The target was dihydroneopterin aldolase from the Bacteroidota/Chlorobiota group.

Target sequence: MMDRLTIQGLQYHGKHGWYDQEKIDGNHFEVDVEVHGAFRGVSQLDQVADYEAMDKEIRSIMEGRSIDLIETICEQIGECLKSKMPAGSKSLSVRVRKVPPPIETPSAYAEIQMSWEIVDG

Starting minibinder: SREEIRRQIEILEARRAEIDAQIAEVSGQVAEARAAGDEARAAALRRERDGLFDQEYEVNVQIRELERQLQ

A model of the two together, with the target as the first chain:
Amino acid sequence: MMDRLTIQGLQYHGKHGWYDQEKIDGNHFEVDVEVHGAFRGVSQLDQVADYEAMDKEIRSIMEGRSIDLIETICEQIGECLKSKMPAGSKSLSVRVRKVPPPIETPSAYAEIQMSWEIVDG
Amino acid sequence: SREEIRRQIEILEARRAEIDAQIAEVSGQVAEARAAGDEARAAALRRERDGLFDQEYEVNVQIRELERQLQ
């Protein structure tokens, strides 16, 4: 049994996508971060998630060079964040949504979710 | 001053628009090179476009810092 911390619906605009027109016009993206672990009894800042640092890391990826696939974006975000989770964290999950995807049928989003185990150092 | 900061933001926004136009132009050249089967040229143009994305990122960082100063 584990506690859960989530940051949902972080919104970014970025020139990410497979097609050249996406690299010109850009797309709207949403990012969710979910951390599972033991978070009770905390009293110090380094025992809780640093939301400002997380946003800064995600923003540098989302505002950086164009990335072709949301799978790659999601992987880069998770790899960047996994070492920055608070003490007590056991797992990290990241979701990235392209809103909407560039397909003819109207749809709300395309989403990739990836998970990492946090190894105690 | 706030007026001076807003003028600096306007200059940076104009630079960003110029970079966007360059990205669109290079993107068209990438498409032409790929259609011609010239993969070496396409790769070189993609690297040029990466440089433009890096420049745009730096402009975005500068705009955000100036916007923070207006708060």

Every structure and every effect on binding here is a computed prediction, plausible perhaps, but not a measurement.

The first mutant, D50L/D54E, replaced two aspartates on the binder's second helix with a leucine and a longer acid. Neither aspartate had known partners, because the starting design could not be placed reliably on the target. The pair was predicted to weaken binding. The mutant's placement was also uncertain, so no contact explained the drop, and the starting design remained the current lead.

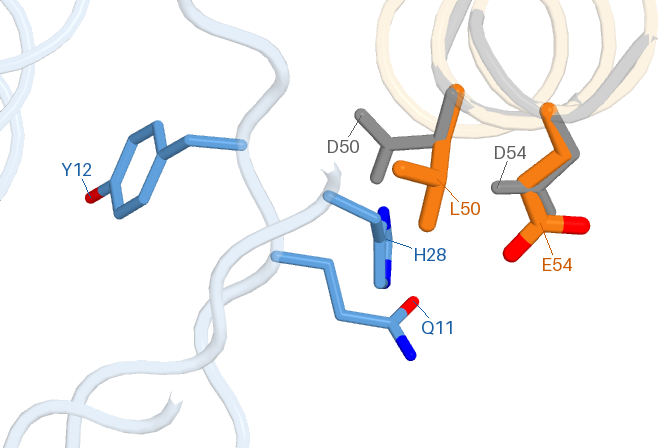
D50L/D54E near target Gln11, Tyr12 and His28, with the old binder laid onto the new pose, old side chains in gray, new ones in orange and target residues in blue. Throughout, dashed lines are the polar contacts of just the one model drawn; the description keeps to bonds found in a majority of the models.

R64H exchanged a long, positive arginine late in the second helix, also without known partners, for a shorter, mostly neutral histidine. Computed binding stayed about level. No dependable pose emerged, and the mutation was not kept.

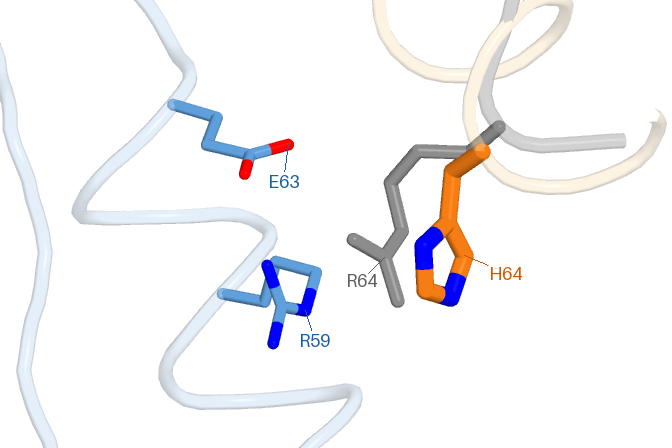
R64H with target Arg59 and Glu63.

R64D reversed the charge at the same position. This was predicted to be harmful, though with the binder's location unresolved, no particular repulsion could be blamed.

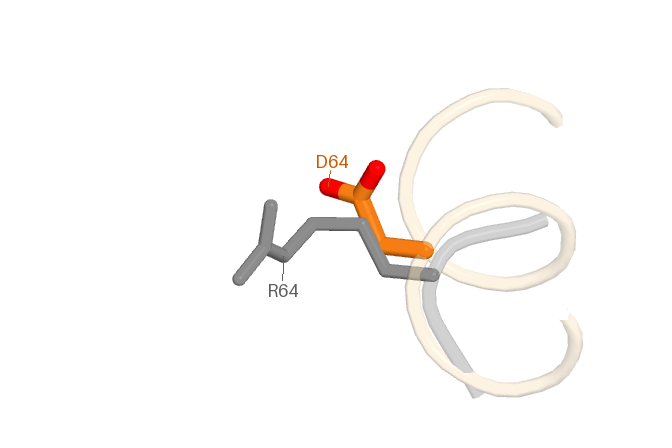
R64D, with no target residue close enough to draw.

R34I/R64K put a hydrophobic isoleucine near the end of the first helix and kept position 64 positive with a lysine. Computed binding went down. The pose remained unclear, as did each mutation's share of the loss.

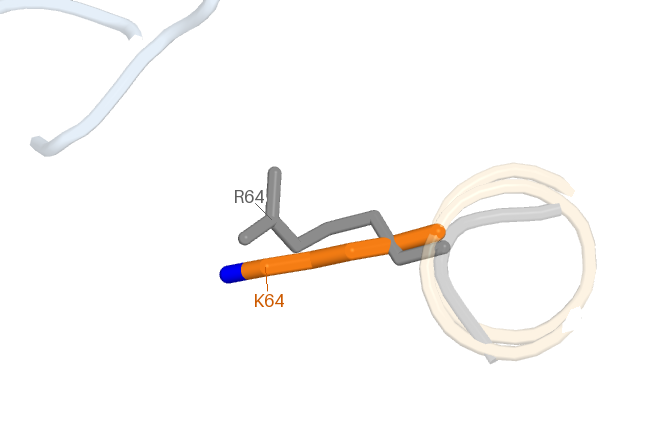
R64K, with no target residue within drawing range.

D50Q/E67R removed two acids from the second helix, making one site neutral and the other positive. The combination was predicted to be damaging, again with no trustworthy contacts to show why.

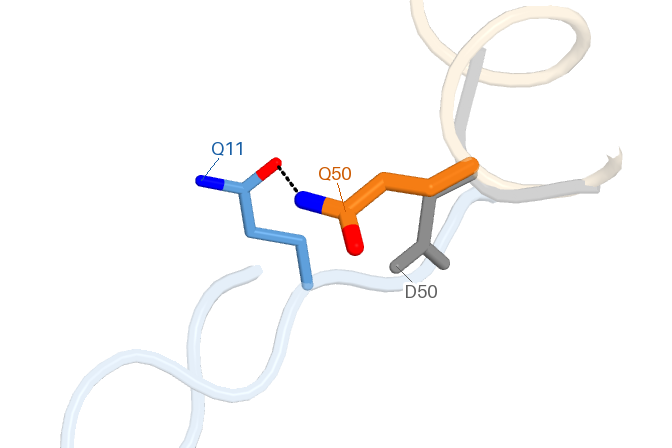
D50Q with target Gln11.

E56V traded a second-helix glutamate for a small, branched valine, and was predicted to weaken binding. Valine generally suits helices less well than glutamate, which may have mattered, but there was still no reliable interface to inspect.

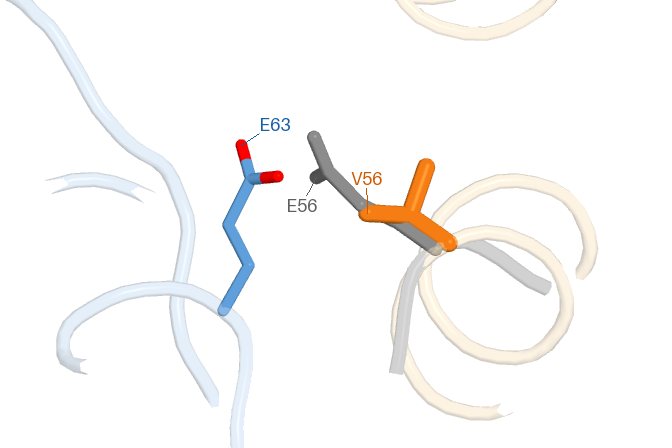
E56V with target Glu63.

R49K, also on the second helix, kept the positive charge but replaced arginine's broad, flat tip with a compact amine. Computed binding fell. An uncertain pose left the cause open, and the starting design was still the current lead.

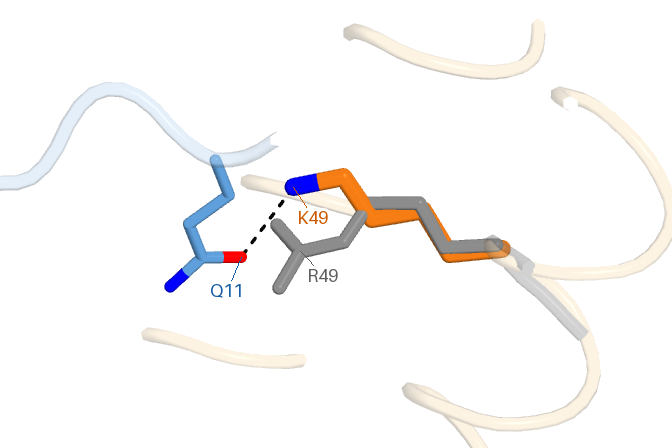
R49K with target Gln11.

S27T/E39K added a methyl group to a first-helix serine and reversed a charge at the start of the second helix. Neither original residue had established partners. Together, the mutations were predicted to strengthen binding greatly, and this mutant became the current lead.

The binder now had a well-defined pose, in which its Thr27 rested against target Asp20 and Ile24, while its Lys39 made no consistent contact. Threonine's methyl plausibly suited the hydrophobic isoleucine, with the hydroxyl remaining compatible with the polar surroundings. Still, neither mutation was tried alone, so the gain belonged to the pair, and both were carried forward.

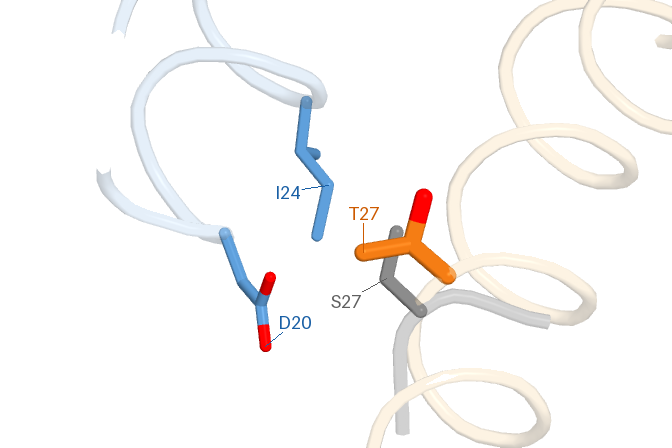
S27T with target Asp20 and Ile24.

F53W/Y57N changed two aromatic residues on the second helix. In the current lead, Phe53 lay against target Lys15, Arg65 and Ser66, and the binder's Tyr57 against target Ser60 and Glu63. Computed binding dropped sharply, and the binder could no longer be placed with confidence. Tryptophan's double ring may have fitted poorly among the target's loops, or asparagine may have been too small to cover the tyrosine's patch.

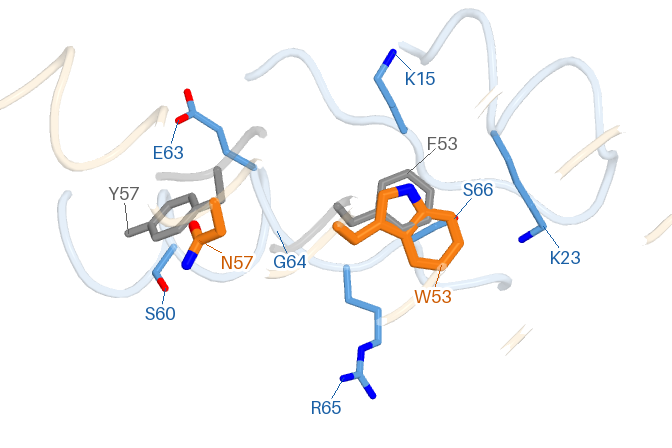
F53W/Y57N with target residues including Lys15, Ser60, Glu63, Arg65 and Ser66.

Y57Q/R64D replaced the same tyrosine with glutamine and made position 64 acidic. The binder's Arg64 had formed a salt bridge with target Glu63 while lying against the similarly charged target Arg59. The mutant was predicted to be very harmful, and its pose was unresolved. An aspartate might have been expected to suit target Arg59, but it is short and could repel Glu63. Losing the tyrosine ring could equally have been responsible.

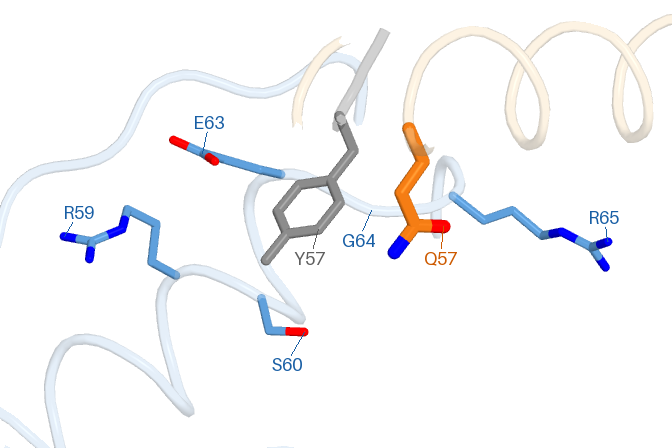
Y57Q with target Arg59, Ser60, Glu63, Gly64 and Arg65.

R34Y/E56D involved two salt bridges, one from binder Arg34 to target Asp20 and one from binder Glu56 to target Lys15. It was predicted to weaken binding severely. No reliable pose remained. Tyrosine cannot supply arginine's positive charge, and aspartate has less reach than glutamate, so either bridge or both may have failed.

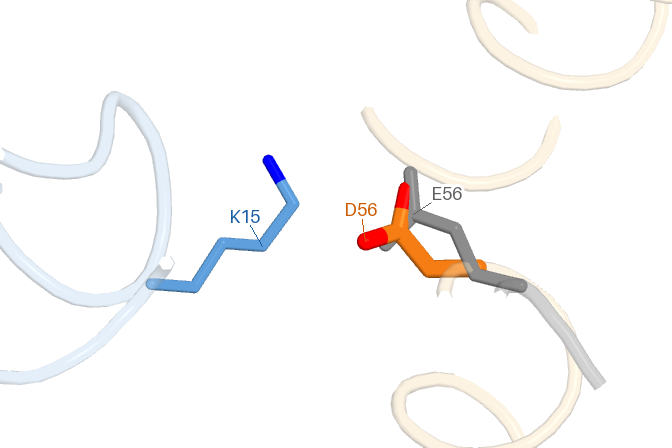
E56D with target Lys15.

T27I/D50E enlarged two binder residues: Thr27, which sat against target Asp20 and Ile24, and Asp50, which lay along target Arg65 and formed a salt bridge with it. Computed binding went down steeply, leaving no dependable contacts to read. Isoleucine may have been too bulky or too nonpolar beside the target's aspartate, and glutamate may have carried its charge past the best spot for pairing.

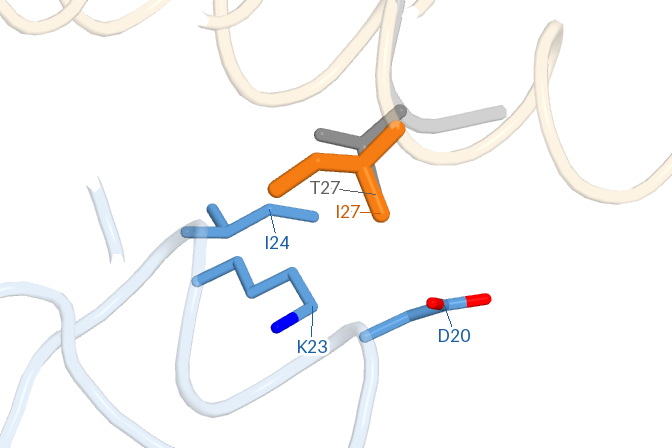
T27I laid onto the earlier design's pose, with target Asp20, Lys23 and Ile24.

T27A/E48V trimmed that threonine to alanine and put valine in place of the second helix's Glu48, which had no regular partner on the target. These mutations were predicted to be highly damaging, and the placement became uncertain. Reduced contact with target Ile24 was one plausible cause, although the valine could also have unsettled its helix.

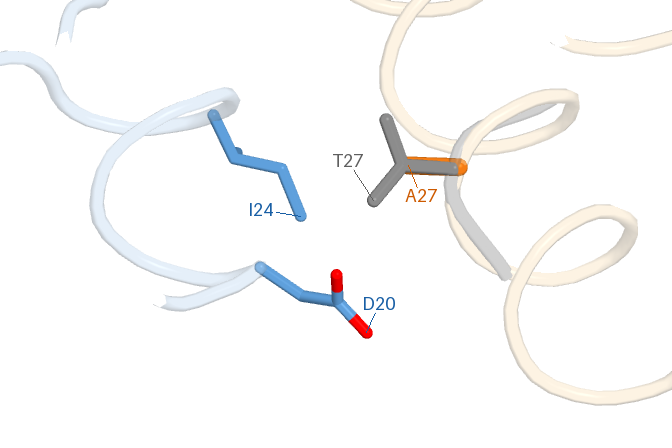
T27A laid onto the earlier design's pose, with target Asp20 and Ile24.

R49I placed a branched hydrophobic side chain where the binder's Arg49 had only grazed target Lys23. A large fall in computed binding followed, along with the loss of a clear pose. So faint a contact did not explain the result. Since lysine had also fared worse here in the starting design, arginine may have supported the binder's own structure in a way that charge alone could not.

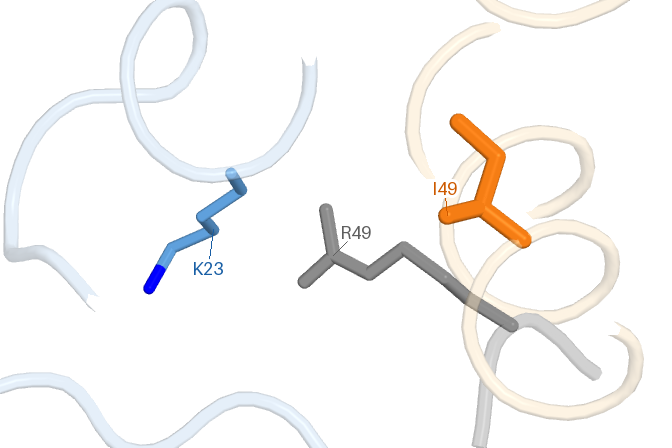
R49I with target Lys23.

D50A removed the binder carboxylate at position 50 that paired with target Arg65. This single mutation was predicted to weaken binding greatly, and it left the pose in doubt. Alanine is normally comfortable in a helix, so the lost salt bridge and packing were the likeliest explanation.

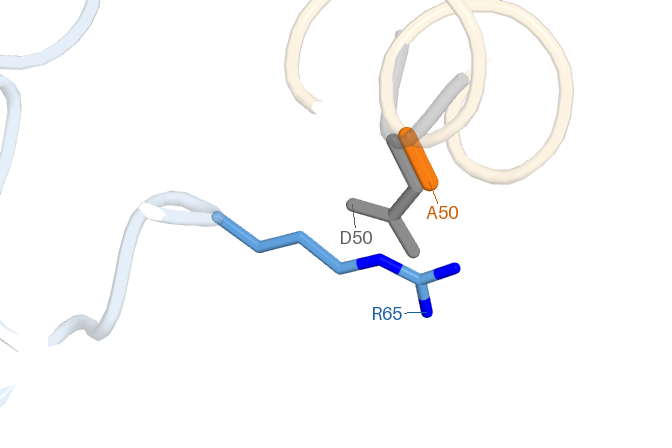
D50A laid onto the earlier design's pose, with target Arg65.

F53Y added a hydroxyl to the binder ring that lay against target Lys15, Arg65 and Ser66. Computed binding went up sharply, and the mutant became the current lead. Tyr53 kept those contacts and gained a hydrogen bond to the backbone of target Lys23. The hydroxyl was the only change, and it probably helped by anchoring a ring that already fitted. Backbone groups move less than long side chains, which can make them good partners for fixing a binder's position.

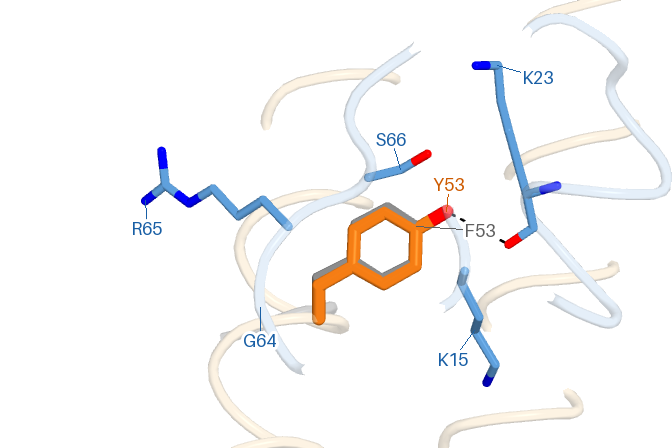
F53Y with target Lys15, Lys23, Gly64, Arg65 and Ser66.

The best design overall was therefore S27T/E39K/F53Y, with a confidently modelled interface and far stronger predicted binding than the start.

Final sequence: SREEIRRQIEILEARRAEIDAQIAEVTGQVAEARAAGDKARAAALRRERDGLYDQEYEVNVQIRELERQLQ

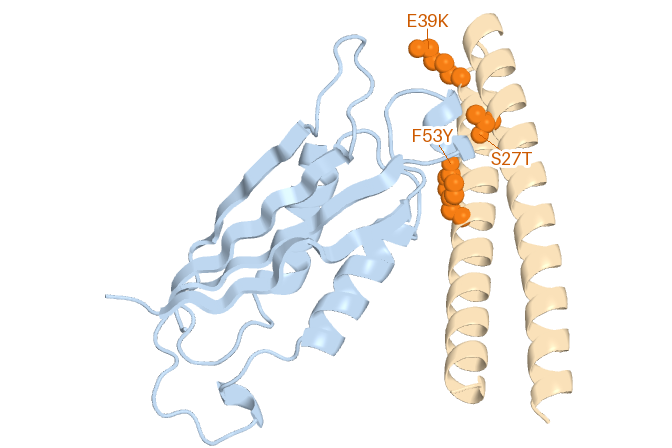
The whole final complex, with the target in pale blue, the binder in pale orange and the side chains changed by S27T/E39K/F53Y as orange spheres.

Against this target, the predictions favored aromatic packing surrounded by matched charges. On the binder's second helix, the clearest preferences came from single mutations: a tyrosine at 53, to lie against target Lys15, Arg65 and Ser66 and hydrogen bond to the backbone of Lys23, and an aspartate at 50, to pair with target Arg65. Around these, binder Asp54 also paired with target Arg65, binder Glu56 with target Lys15, and binder Arg64 with target Glu63, despite the target's nearby Arg59. The ring of binder Tyr57 covered target Ser60 and Glu63.

On the first helix, the favored design offered small side chains to target Ile24, namely Ala24 and Thr27, the latter introduced together with Lys39. Salt bridges flanked that patch, from the binder's Asp20 to target Lys15 and from the binder's Arg34 to the target's Asp20. Binder positions 20 and 24 were never varied, so their roles rested on the modelled structure alone.

The predictions argued against removing the acid at binder position 50 and against replacing Arg49, however marginal its contact looked. With less certainty, because those mutations came in pairs, they also disfavored tryptophan at 53, amides at 57, alanine or isoleucine at 27, and changes to the length or charge of the residues that formed salt bridges.